Biochemist: An aspartate on a helix of the target sits among arginine, tyrosine and phenylalanine side chains from the antibody. Which proteins are these?

Structural biologist: An Asgard group Amphi-Trp domain-containing protein, possibly just one domain, and an antibody Fv. Both structures and binding effects are predictions, so they may be mistaken.

Biochemist: The target reads: MDIDQFEFEEELTQNALADLLEKVADEIRKGESLELPMPSLREGVITLPLNEPIETGIEVKLRKSKIRLNIALGWTRFDFAEVGD

The starting Fv reads: VH: EVQLQESGPSLVKPSQTLSLTCSVTGDSISSYRWSWIRKFPGNKLEYMGYINRAGSIYYHPSLKSRISITRDTSKNQYYLQLNSVTTEDTATYYCARSFLDYWGQGTSVTVSS VL: DIVLTQSPATLSVTPGDSVSLSCRASQSASFFLHWYQQKSHESPRLLIKYAAALESGIPSRFSGSGSGTDFTLSINSVETEDFGMYFCQQSFGRPYTFGGGTKLEIK

A model of the two together, with the target as the first chain:
Amino acid sequence: MDIDQFEFEEELTQNALADLLEKVADEIRKGESLELPMPSLREGVITLPLNEPIETGIEVKLRKSKIRLNIALGWTRFDFAEVGD
Amino acid sequence: EVQLQESGPSLVKPSQTLSLTCSVTGDSISSYRWSWIRKFPGNKLEYMGYINRAGSIYYHPSLKSRISITRDTSKNQYYLQLNSVTTEDTATYYCARSFLDYWGQGTSVTVSS
Amino acid sequence: DIVLTQSPATLSVTPGDSVSLSCRASQSASFFLHWYQQKSHESPRLLIKYAAALESGIPSRFSGSGSGTDFTLSINSVETEDFGMYFCQQSFGRPYTFGGGTKLEIK
């Protein structure tokens, strides 16, 4: 019944967003873990172990007055893969 | 273990160019963003700028006309050049990794006649 | 520029006391506010990132809170090695800026 879902919503400047994405890209290239700010958590961050392959989706919704870009990333957890298979 | 070490002159005359080197061990300089920060007398810290993995540069607006940050990946070093210094550039200069998670030891620079 | 104002400038305490250090931003820094410790003759050390996230290797007696314009660094039961300077830094707006620091000293 417990769903571990964590989210934050924030309005960022272009530079703050670019800095955050640069950090994410650097961590993905290193290939160990991805640390994301998550103010809703007491710890302030969530750390995700990386694992290949990374399922990647890009969705763009164009409206008359609004653009939405969704980038979805997903992968199998290492500890779950060892247990399940 | 990551280690950063600043080196360069401790005394520079006004109007000259300050040149500092940050030597990095334990990491590849080509994998991260690298920054320069300085601390003035009186404990005021100023973020001076960075060079990132892709080679993109950012400079503090007040320094933009006289600062240069470059790197040499074969030596695993990156550099600060500050032109036309004045006594107001007297400070301790630090290099730092990425989003400031590791700092060098700092090097004290005095600008004086 | 986002100006960070730290208070108090000096905080005198006895080891074992619990303390709070304030950092106030002139405009919102969201949660892109970080805390550093600098002991005498040492380089700064990252303590807290993103307002509340404890950096690896930092004792759990340190904690951070706040968002927007008001941020707090808390030290539960100050130890003798904790005396020194504490700086906040924002990475939300350019240029990145630091607060003027709070000196934590022995009473």
């Amino acid at each position: 019944m417990d769903i571990d879902q964590f989210e934050f919503e924030e309005e960022l400047t272009q530079n703050a967003l670019a800095d955050l994405l640069e950090k994410v890209a650097d961590e993905i290239r290193k290939g160990e873990s991805l640390e994301l700010p998550m103010p809703s958590l007491r710890e302030g961050v969530i750390t995700l172990p990386l694992n290949e392959p990374i399922e990647t989706g890009i969705e763009v919704k164009l409206r008359k007055s609004k653009i939405r870009l969704n980038i979805a990333l997903g992968w199998t957890r290492f500890d779950f893969a060892e247990v399940g298979d | 273990e990551v280690q950063l070490q600043e080196s360069g002159p401790s005394l520079v005359k006004p109007s000259q160019t300050l040149s500092l080197t940050c030597s990095v061990t334990g990491d590849s300089i080509s994998s991260y963003r690298w920054s320069w920060i300085r601390k003035f007398p009186g404990n005021k810290l100023e973020y001076m700028g960075y060079i990132n993995r892709a080679g993109s540069i950012y400079y503090h607006p007040s320094l933009k006309s006289r600062i240069s940050i470059t790197r040499d990946t074969s030596k695993n070093q990156y550099y600060l050049q500050l032109n036309s210094v004045t006594t107001e550039d007297t400070a301790t200069y630090y290099c730092a990794r990425s989003f400031l998670d590791y700092w060098g030891q700092g090097t004290s620079v005095t600008v004086s006649s | 520029d986002i100006v960070l104002t730290q208070s108090p400038a000096t905080l005198s305490v006895t080891p074992g006391d619990s303390v709070s250090l304030s950092c106030r931003a002139s405009q919102s820094a969201s949660f892109f506010l970080h805390w550093y410790q600098q002991k005498s003759h040492e380089s700064p050390r990252l303590l807290i990132k993103y307002a509340a996230a404890l950096e690896s290797g930092i004792p759990s007696r340190f904690s951070g809170s706040g968002s927007g314009t008001d941020f707090t660094l808390s030290i539960n039961s100050v130890e003798t090695e904790d005396f020194g300077m504490y700086f906040c830094q924002q990475s939300f707006g350019r240029p990145y800026t630091f607060g003027g620091g709070t000196k934590l000293e022995i009473k």

Numbering is sequential along each chain. Antibody residues carry VH or VL; the rest, including that aspartate, Asp19, are the target's. What about the first round, VH Y32H and R33K with VL A53S?

Structural biologist: VH Tyr32 hydrogen-bonds to Lys30, VH Arg33 forms salt bridges with Asp19 and Glu22, and VL Ala53 rests against Gly44 and Val45. The trio is predicted to diminish binding sharply, leaving no reliable pose. Lysine may not span both carboxylates, though any of the three could be responsible.

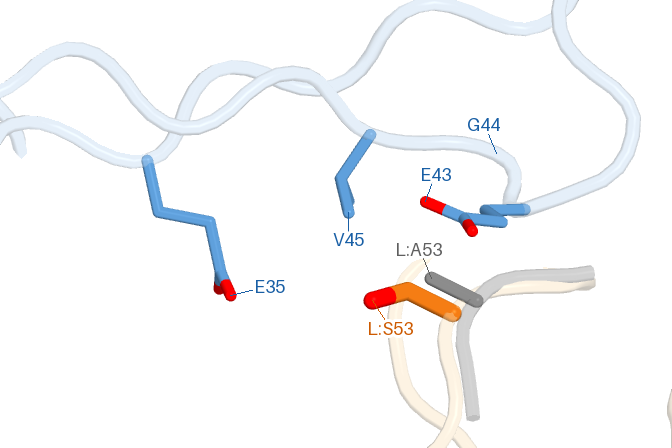
VL A53S near Glu35, Gly44 and Val45, with the old side chain gray, the new orange and target residues blue. These views use one predicted model apiece and draw its polar contacts as dashes; a bond that most other predictions lack is treated as absent in the text.

Biochemist: And VL R94Y alone?

Structural biologist: This CDR-L3 arginine lies against Asn15 and pairs with Asp19. Predicted binding is unchanged. Tyrosine contacts both and hydrogen-bonds to Asp19, apparently an even trade.

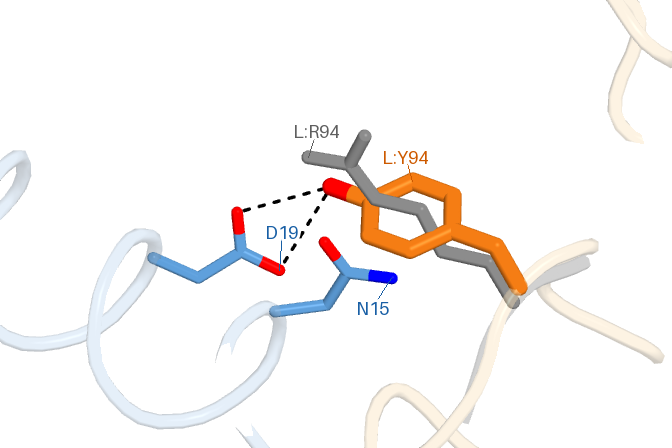
VL R94Y with Asn15 and Asp19.

Biochemist: Suppose VL R94Y comes with VL F92N and VH R53T?

Structural biologist: VL Phe92 covers Leu12, Thr13 and Ala16, while VH Arg53 presses against the like-charged Arg29. Again, predicted binding holds level. VH Thr53 hydrogen-bonds to Arg29, while VL Asn92 loses the packing but retains a backbone hydrogen bond to Thr13. Gains and losses may cancel.

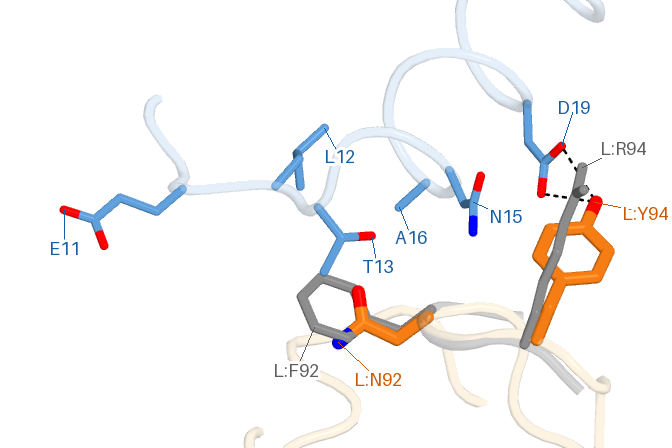
VL F92N and R94Y near Leu12, Thr13 and Asp19.

Biochemist: What about VH Y50F with VL G93D?

Structural biologist: VH Tyr50 only grazes Asp19, and VL Gly93 has no lasting contact. The pair is predicted to boost binding and becomes the incumbent, the best design so far. VH Phe50 makes no steady contact and VL Asp93 merely brushes Thr13, so the contacts don't explain the gain.

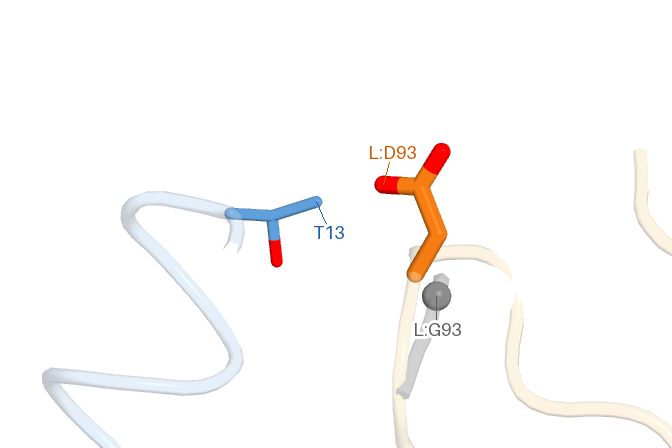
VL G93D beside Thr13.

Biochemist: On that background, VL R94N and Y96H?

Structural biologist: VL Arg94 now just leans on Asn15, and VL Tyr96 hydrogen-bonds to Asp19. These mutations are predicted to diminish binding. VL Asn94 adds a hydrogen bond to Asn15, but VL His96 hardly reaches Asp19, plausibly the greater loss.

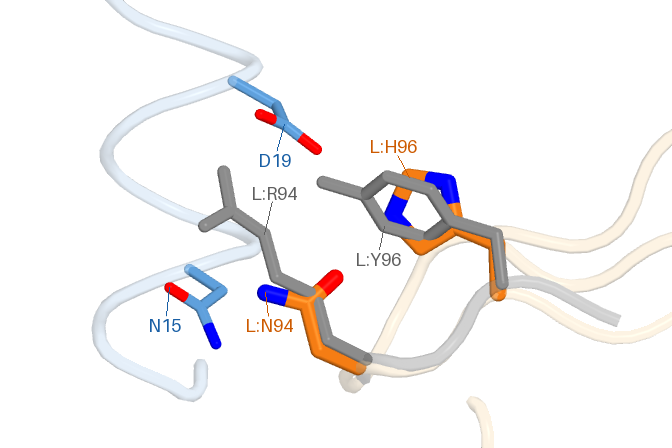
VL R94N and Y96H with Asn15 and Asp19.

Biochemist: How about VH R53Y with VL S30F and F92L?

Structural biologist: VH Arg53 abuts Arg29, VL Ser30 hydrogen-bonds to Glu10, and VL Phe92 lies over Leu12 and Thr13. Binding is predicted to diminish. VH Tyr53 meets Glu22 and Arg29, and VL Phe30 meets Glu10 and Leu12, but VL Leu92 scarcely touches. Hydrogen bonds to Glu10, Thr13 and Lys30 vanish, which may outweigh the new packing.

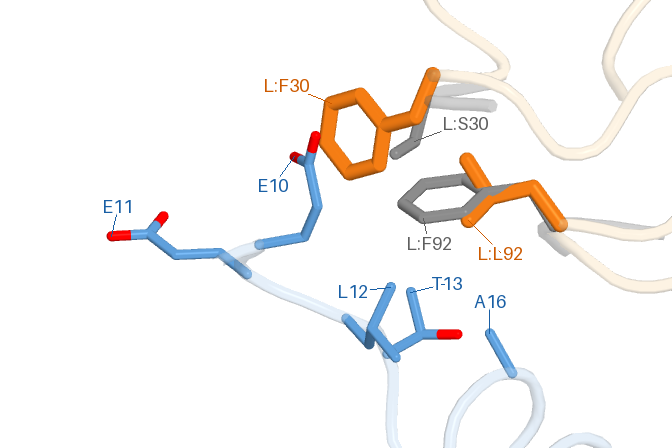
VL F92L and S30F near Glu10, Leu12 and Thr13.

Biochemist: And VL A52K?

Structural biologist: This CDR-L2 alanine skims Arg42 and Glu43. No change in binding is predicted. Lysine hydrogen-bonds to the backbone of Pro39 and Leu41 and lies along Pro39 and Gly44; immobilizing a flexible side chain may cost what those contacts earn.

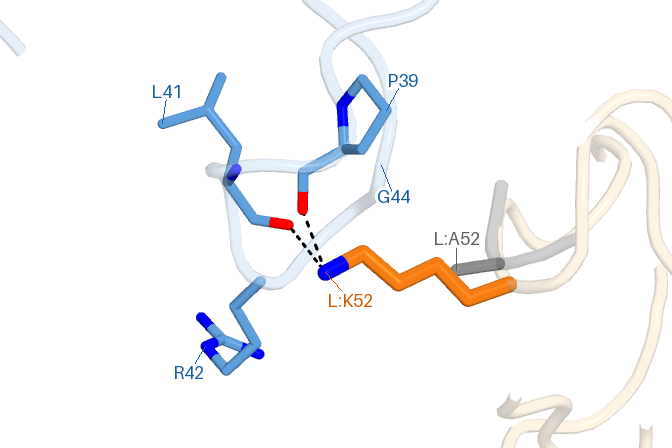
VL A52K with Pro39, Leu41 and Gly44.

Biochemist: What of VL K49S and L54F?

Structural biologist: VL Lys49, in the framework, forms a salt bridge with Glu35, and VL Leu54 grazes Glu43. Predicted binding stays put. The bridge goes, as does the hydrogen bond to Lys30, while VL Phe54 bonds backbone to backbone with Glu43. The bridge is either dispensable or compensated for.

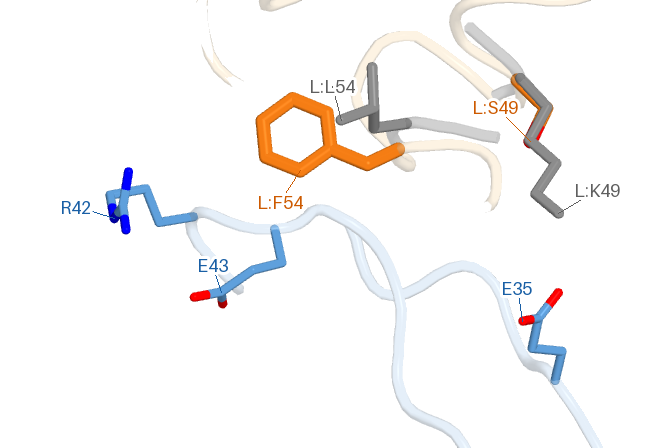
VL L54F and K49S near Glu35 and Glu43.

Biochemist: Next, VH R33G with VL Y50R?

Structural biologist: VH Arg33 holds Asp19 and Glu22, and VL Tyr50 sits against Lys23 and Pro37. This round is predicted to diminish binding severely, with no dependable pose. Glycine cannot form salt bridges, and arginine near Lys23 may be repelled.

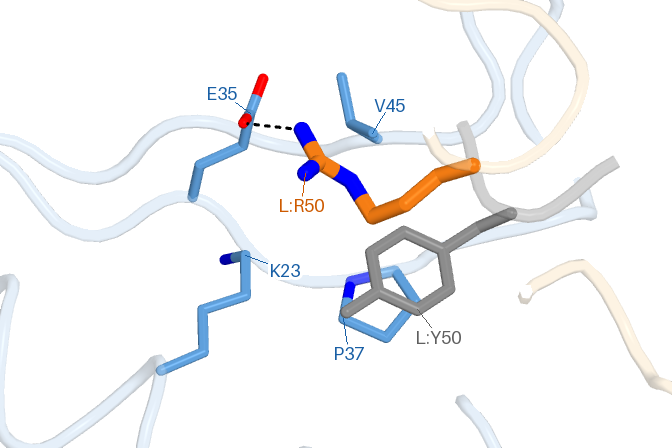
VL Y50R near Lys23, Glu35 and Pro37.

Biochemist: And VL Y50M, D93S and Y96H?

Structural biologist: The originals respectively touch Lys23 and Pro37, brush Thr13, and hydrogen-bond to Asp19. Binding is predicted to diminish steeply, and the pose is uncertain. Losing both tyrosines probably weakens separate footholds at once.

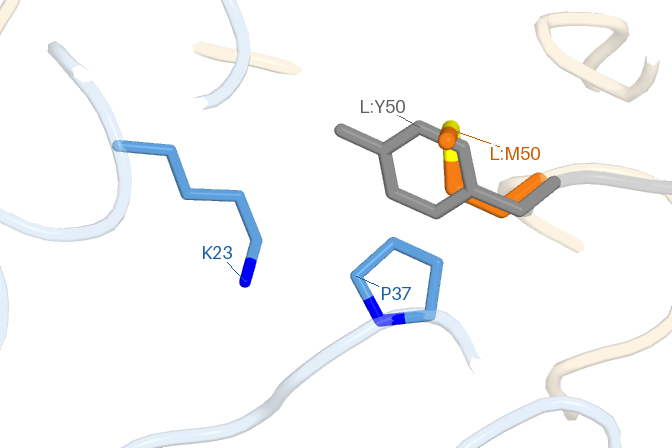
VL Y50M laid onto the incumbent's pose, with Lys23 and Pro37.

Biochemist: What about VH F99L with VL F92R and R94Y?

Structural biologist: VH Phe99, in CDR-H3, lies across Asp19, Glu22 and Lys23. VL Phe92 covers Leu12 and Thr13, and VL Arg94 touches Asn15. The set is predicted to diminish binding greatly, with no trustworthy pose. VL R94Y was neutral alone, so suspicion falls on the lost phenylalanines.

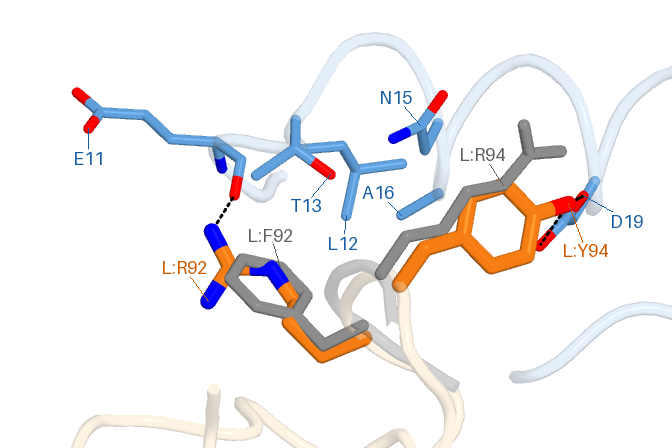
VL F92R and R94Y near Leu12, Thr13 and Asp19.

Biochemist: Then VH F99M with VL F32E and Y50T?

Structural biologist: VH Phe99 and VL Tyr50 flank Lys23, and VL Phe32 contacts Leu12 and Ala16. Here binding is predicted to diminish drastically, and no pose is convincing. Removing three rings while putting a charge beside a nonpolar patch could explain it.

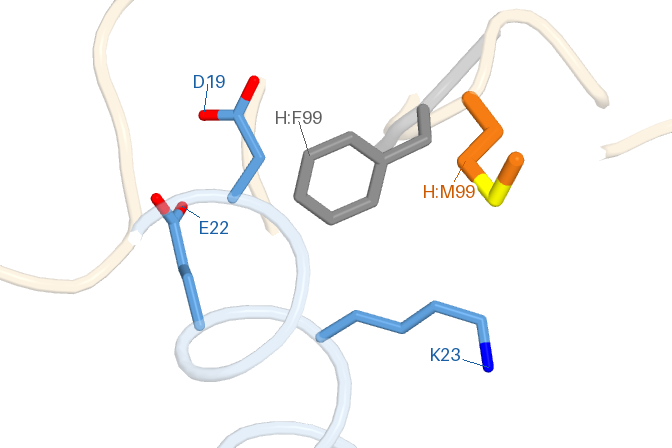
VH F99M laid onto the incumbent's pose, with Asp19, Glu22 and Lys23.

Biochemist: How do VH N52A, VL A52V and VL Y96Q fare?

Structural biologist: VH Asn52 touches Glu22, VL Ala52 skims Arg42 and Glu43, and VL Tyr96 bonds to Asp19. The mutations are predicted to diminish binding. VL Val52 reaches Gly44, but the other two lose contact and the Lys30 hydrogen bond goes. Loosening the hold on the helix is the likely cost.

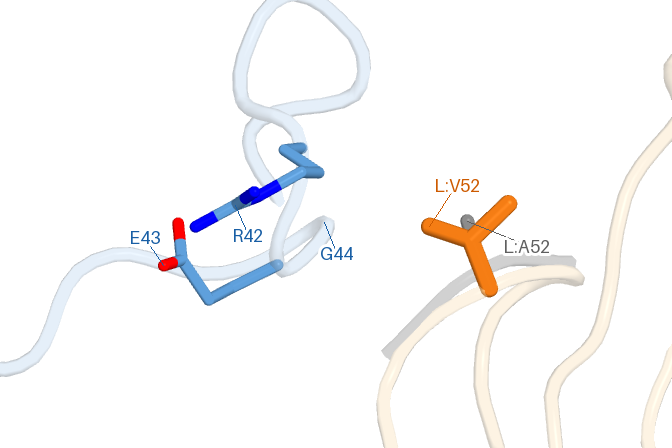
VL A52V near Arg42, Glu43 and Gly44.

Biochemist: And VH R53S with VL A52K and F92Y?

Structural biologist: VH Arg53 still crowds Arg29, VL Ala52 makes only glancing contact, and VL Phe92 covers Leu12 and Thr13. The combination is predicted to boost binding and becomes the incumbent. VH Ser53 hydrogen-bonds to Asp26 and Arg29, and VL Lys52 again engages the loop backbone. VL Tyr92 keeps the packing and adds a hydrogen bond to Glu11's backbone. Since VL A52K alone was neutral, relieved repulsion or the new hydroxyl may matter more.

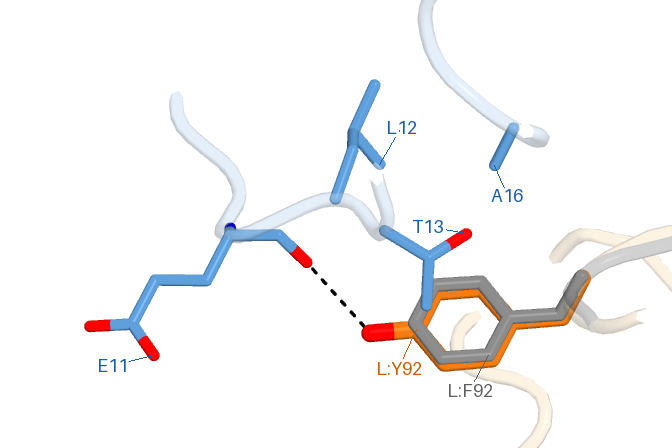
VL F92Y with Glu11, Leu12 and Thr13.

Biochemist: From there, VH Y32D with VL R94Y?

Structural biologist: VH Tyr32 rests on Lys30, and VL Arg94 touches Asn15 and again pairs with Asp19. Predicted binding is much the same. VL Tyr94 hydrogen-bonds to Asp19. VH Asp32 pairs with Lys30, but sits near the like-charged Asp26, and VH Asp27 loses its own bridge to Lys30, so probably little is gained.

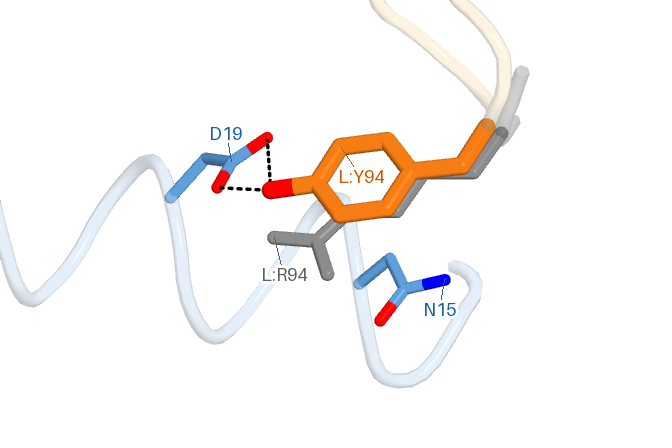
VL R94Y beside Asn15 and Asp19.

Biochemist: What about VL F32L?

Structural biologist: This CDR-L1 ring packs against Leu12. Leucine is predicted to boost binding, giving a new incumbent. It only brushes Leu12 and Ala16, while VL Tyr50 gains contact with Val45 and VH Ser53 loses its bond to Arg29. Perhaps a smaller side chain lets neighbors settle, but the contacts give no clear reason.

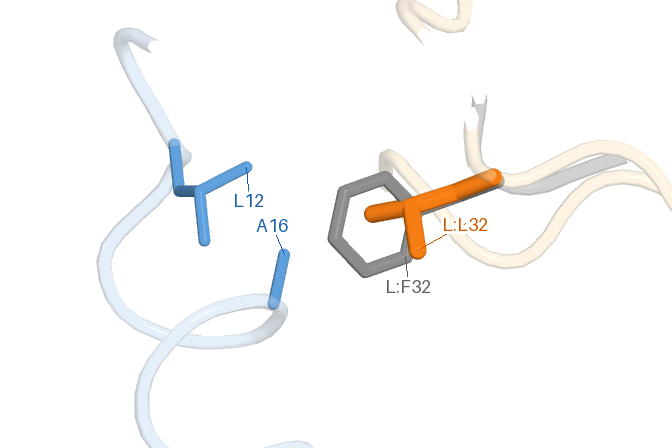
VL F32L with Leu12 and Ala16.

Biochemist: And VL R94Y on this incumbent?

Structural biologist: Here the arginine only packs against Asn15. Binding is predicted to stay level. Tyrosine again adds packing and a hydrogen bond with Asp19, which apparently bring no net benefit.

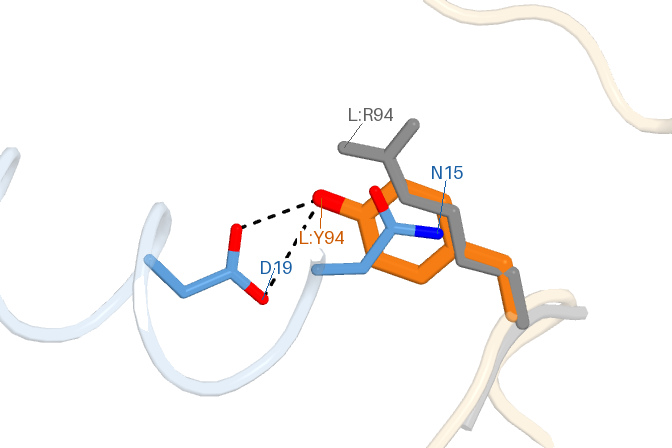
VL R94Y near Asn15 and Asp19.

Biochemist: What of VL Y92H with R94K?

Structural biologist: VL Tyr92 covers Leu12 and Thr13 and bonds to Glu11's backbone; VL Arg94 touches Asn15. The pair is predicted to diminish binding. VL Lys94 keeps its contact, but VL His92 retains only the Thr13 backbone bond. Losing the tyrosine's packing and hydroxyl seems the likelier cause.

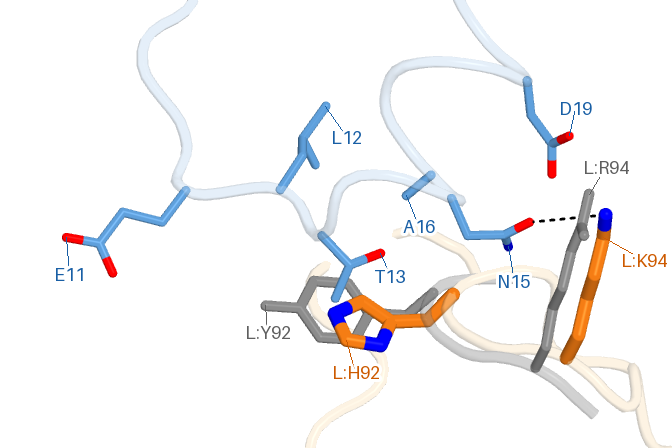
VL Y92H and R94K near Glu11, Leu12, Thr13 and Asn15.

Biochemist: Which design comes out best?

Structural biologist: The one carrying VH Y50F and R53S with VL F32L, A52K, F92Y and G93D. Together they are predicted to boost binding greatly over the start, with a confidently modelled interface.

Its sequence is: VH: EVQLQESGPSLVKPSQTLSLTCSVTGDSISSYRWSWIRKFPGNKLEYMGFINSAGSIYYHPSLKSRISITRDTSKNQYYLQLNSVTTEDTATYYCARSFLDYWGQGTSVTVSS VL: DIVLTQSPATLSVTPGDSVSLSCRASQSASFLLHWYQQKSHESPRLLIKYAKALESGIPSRFSGSGSGTDFTLSINSVETEDFGMYFCQQSYDRPYTFGGGTKLEIK

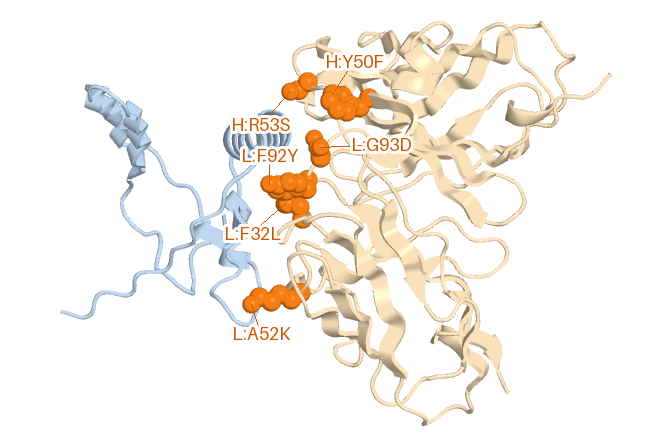
The final complex, target pale blue and antibody pale orange, with side chains that differ from the start as orange spheres.

Biochemist: So what does this target want?

Structural biologist: The predictions favor holding the helix with VH Arg33 at Asp19 and Glu22, VL Tyr96 hydrogen-bonded to Asp19, and VH Phe99 across Asp19 and Lys23. VL Tyr50 supplies a ring over Pro37 and Val45. Every round replacing one of these four is predicted to diminish binding, though none was changed alone. VL Phe31, never varied, covers Phe8, Glu10, Pro37 and Pro39.

Around them, the predictions favor leucine at VL 32 and, as a group, a small polar residue at VH 53, lysine at VL 52 and tyrosine at VL 92. VL 94 accepts arginine or tyrosine. The predictions argue against giving up hydrogen bonds to Asp19 or Glu10, against charges beside Leu12, and against assuming that more contacts mean stronger predicted binding.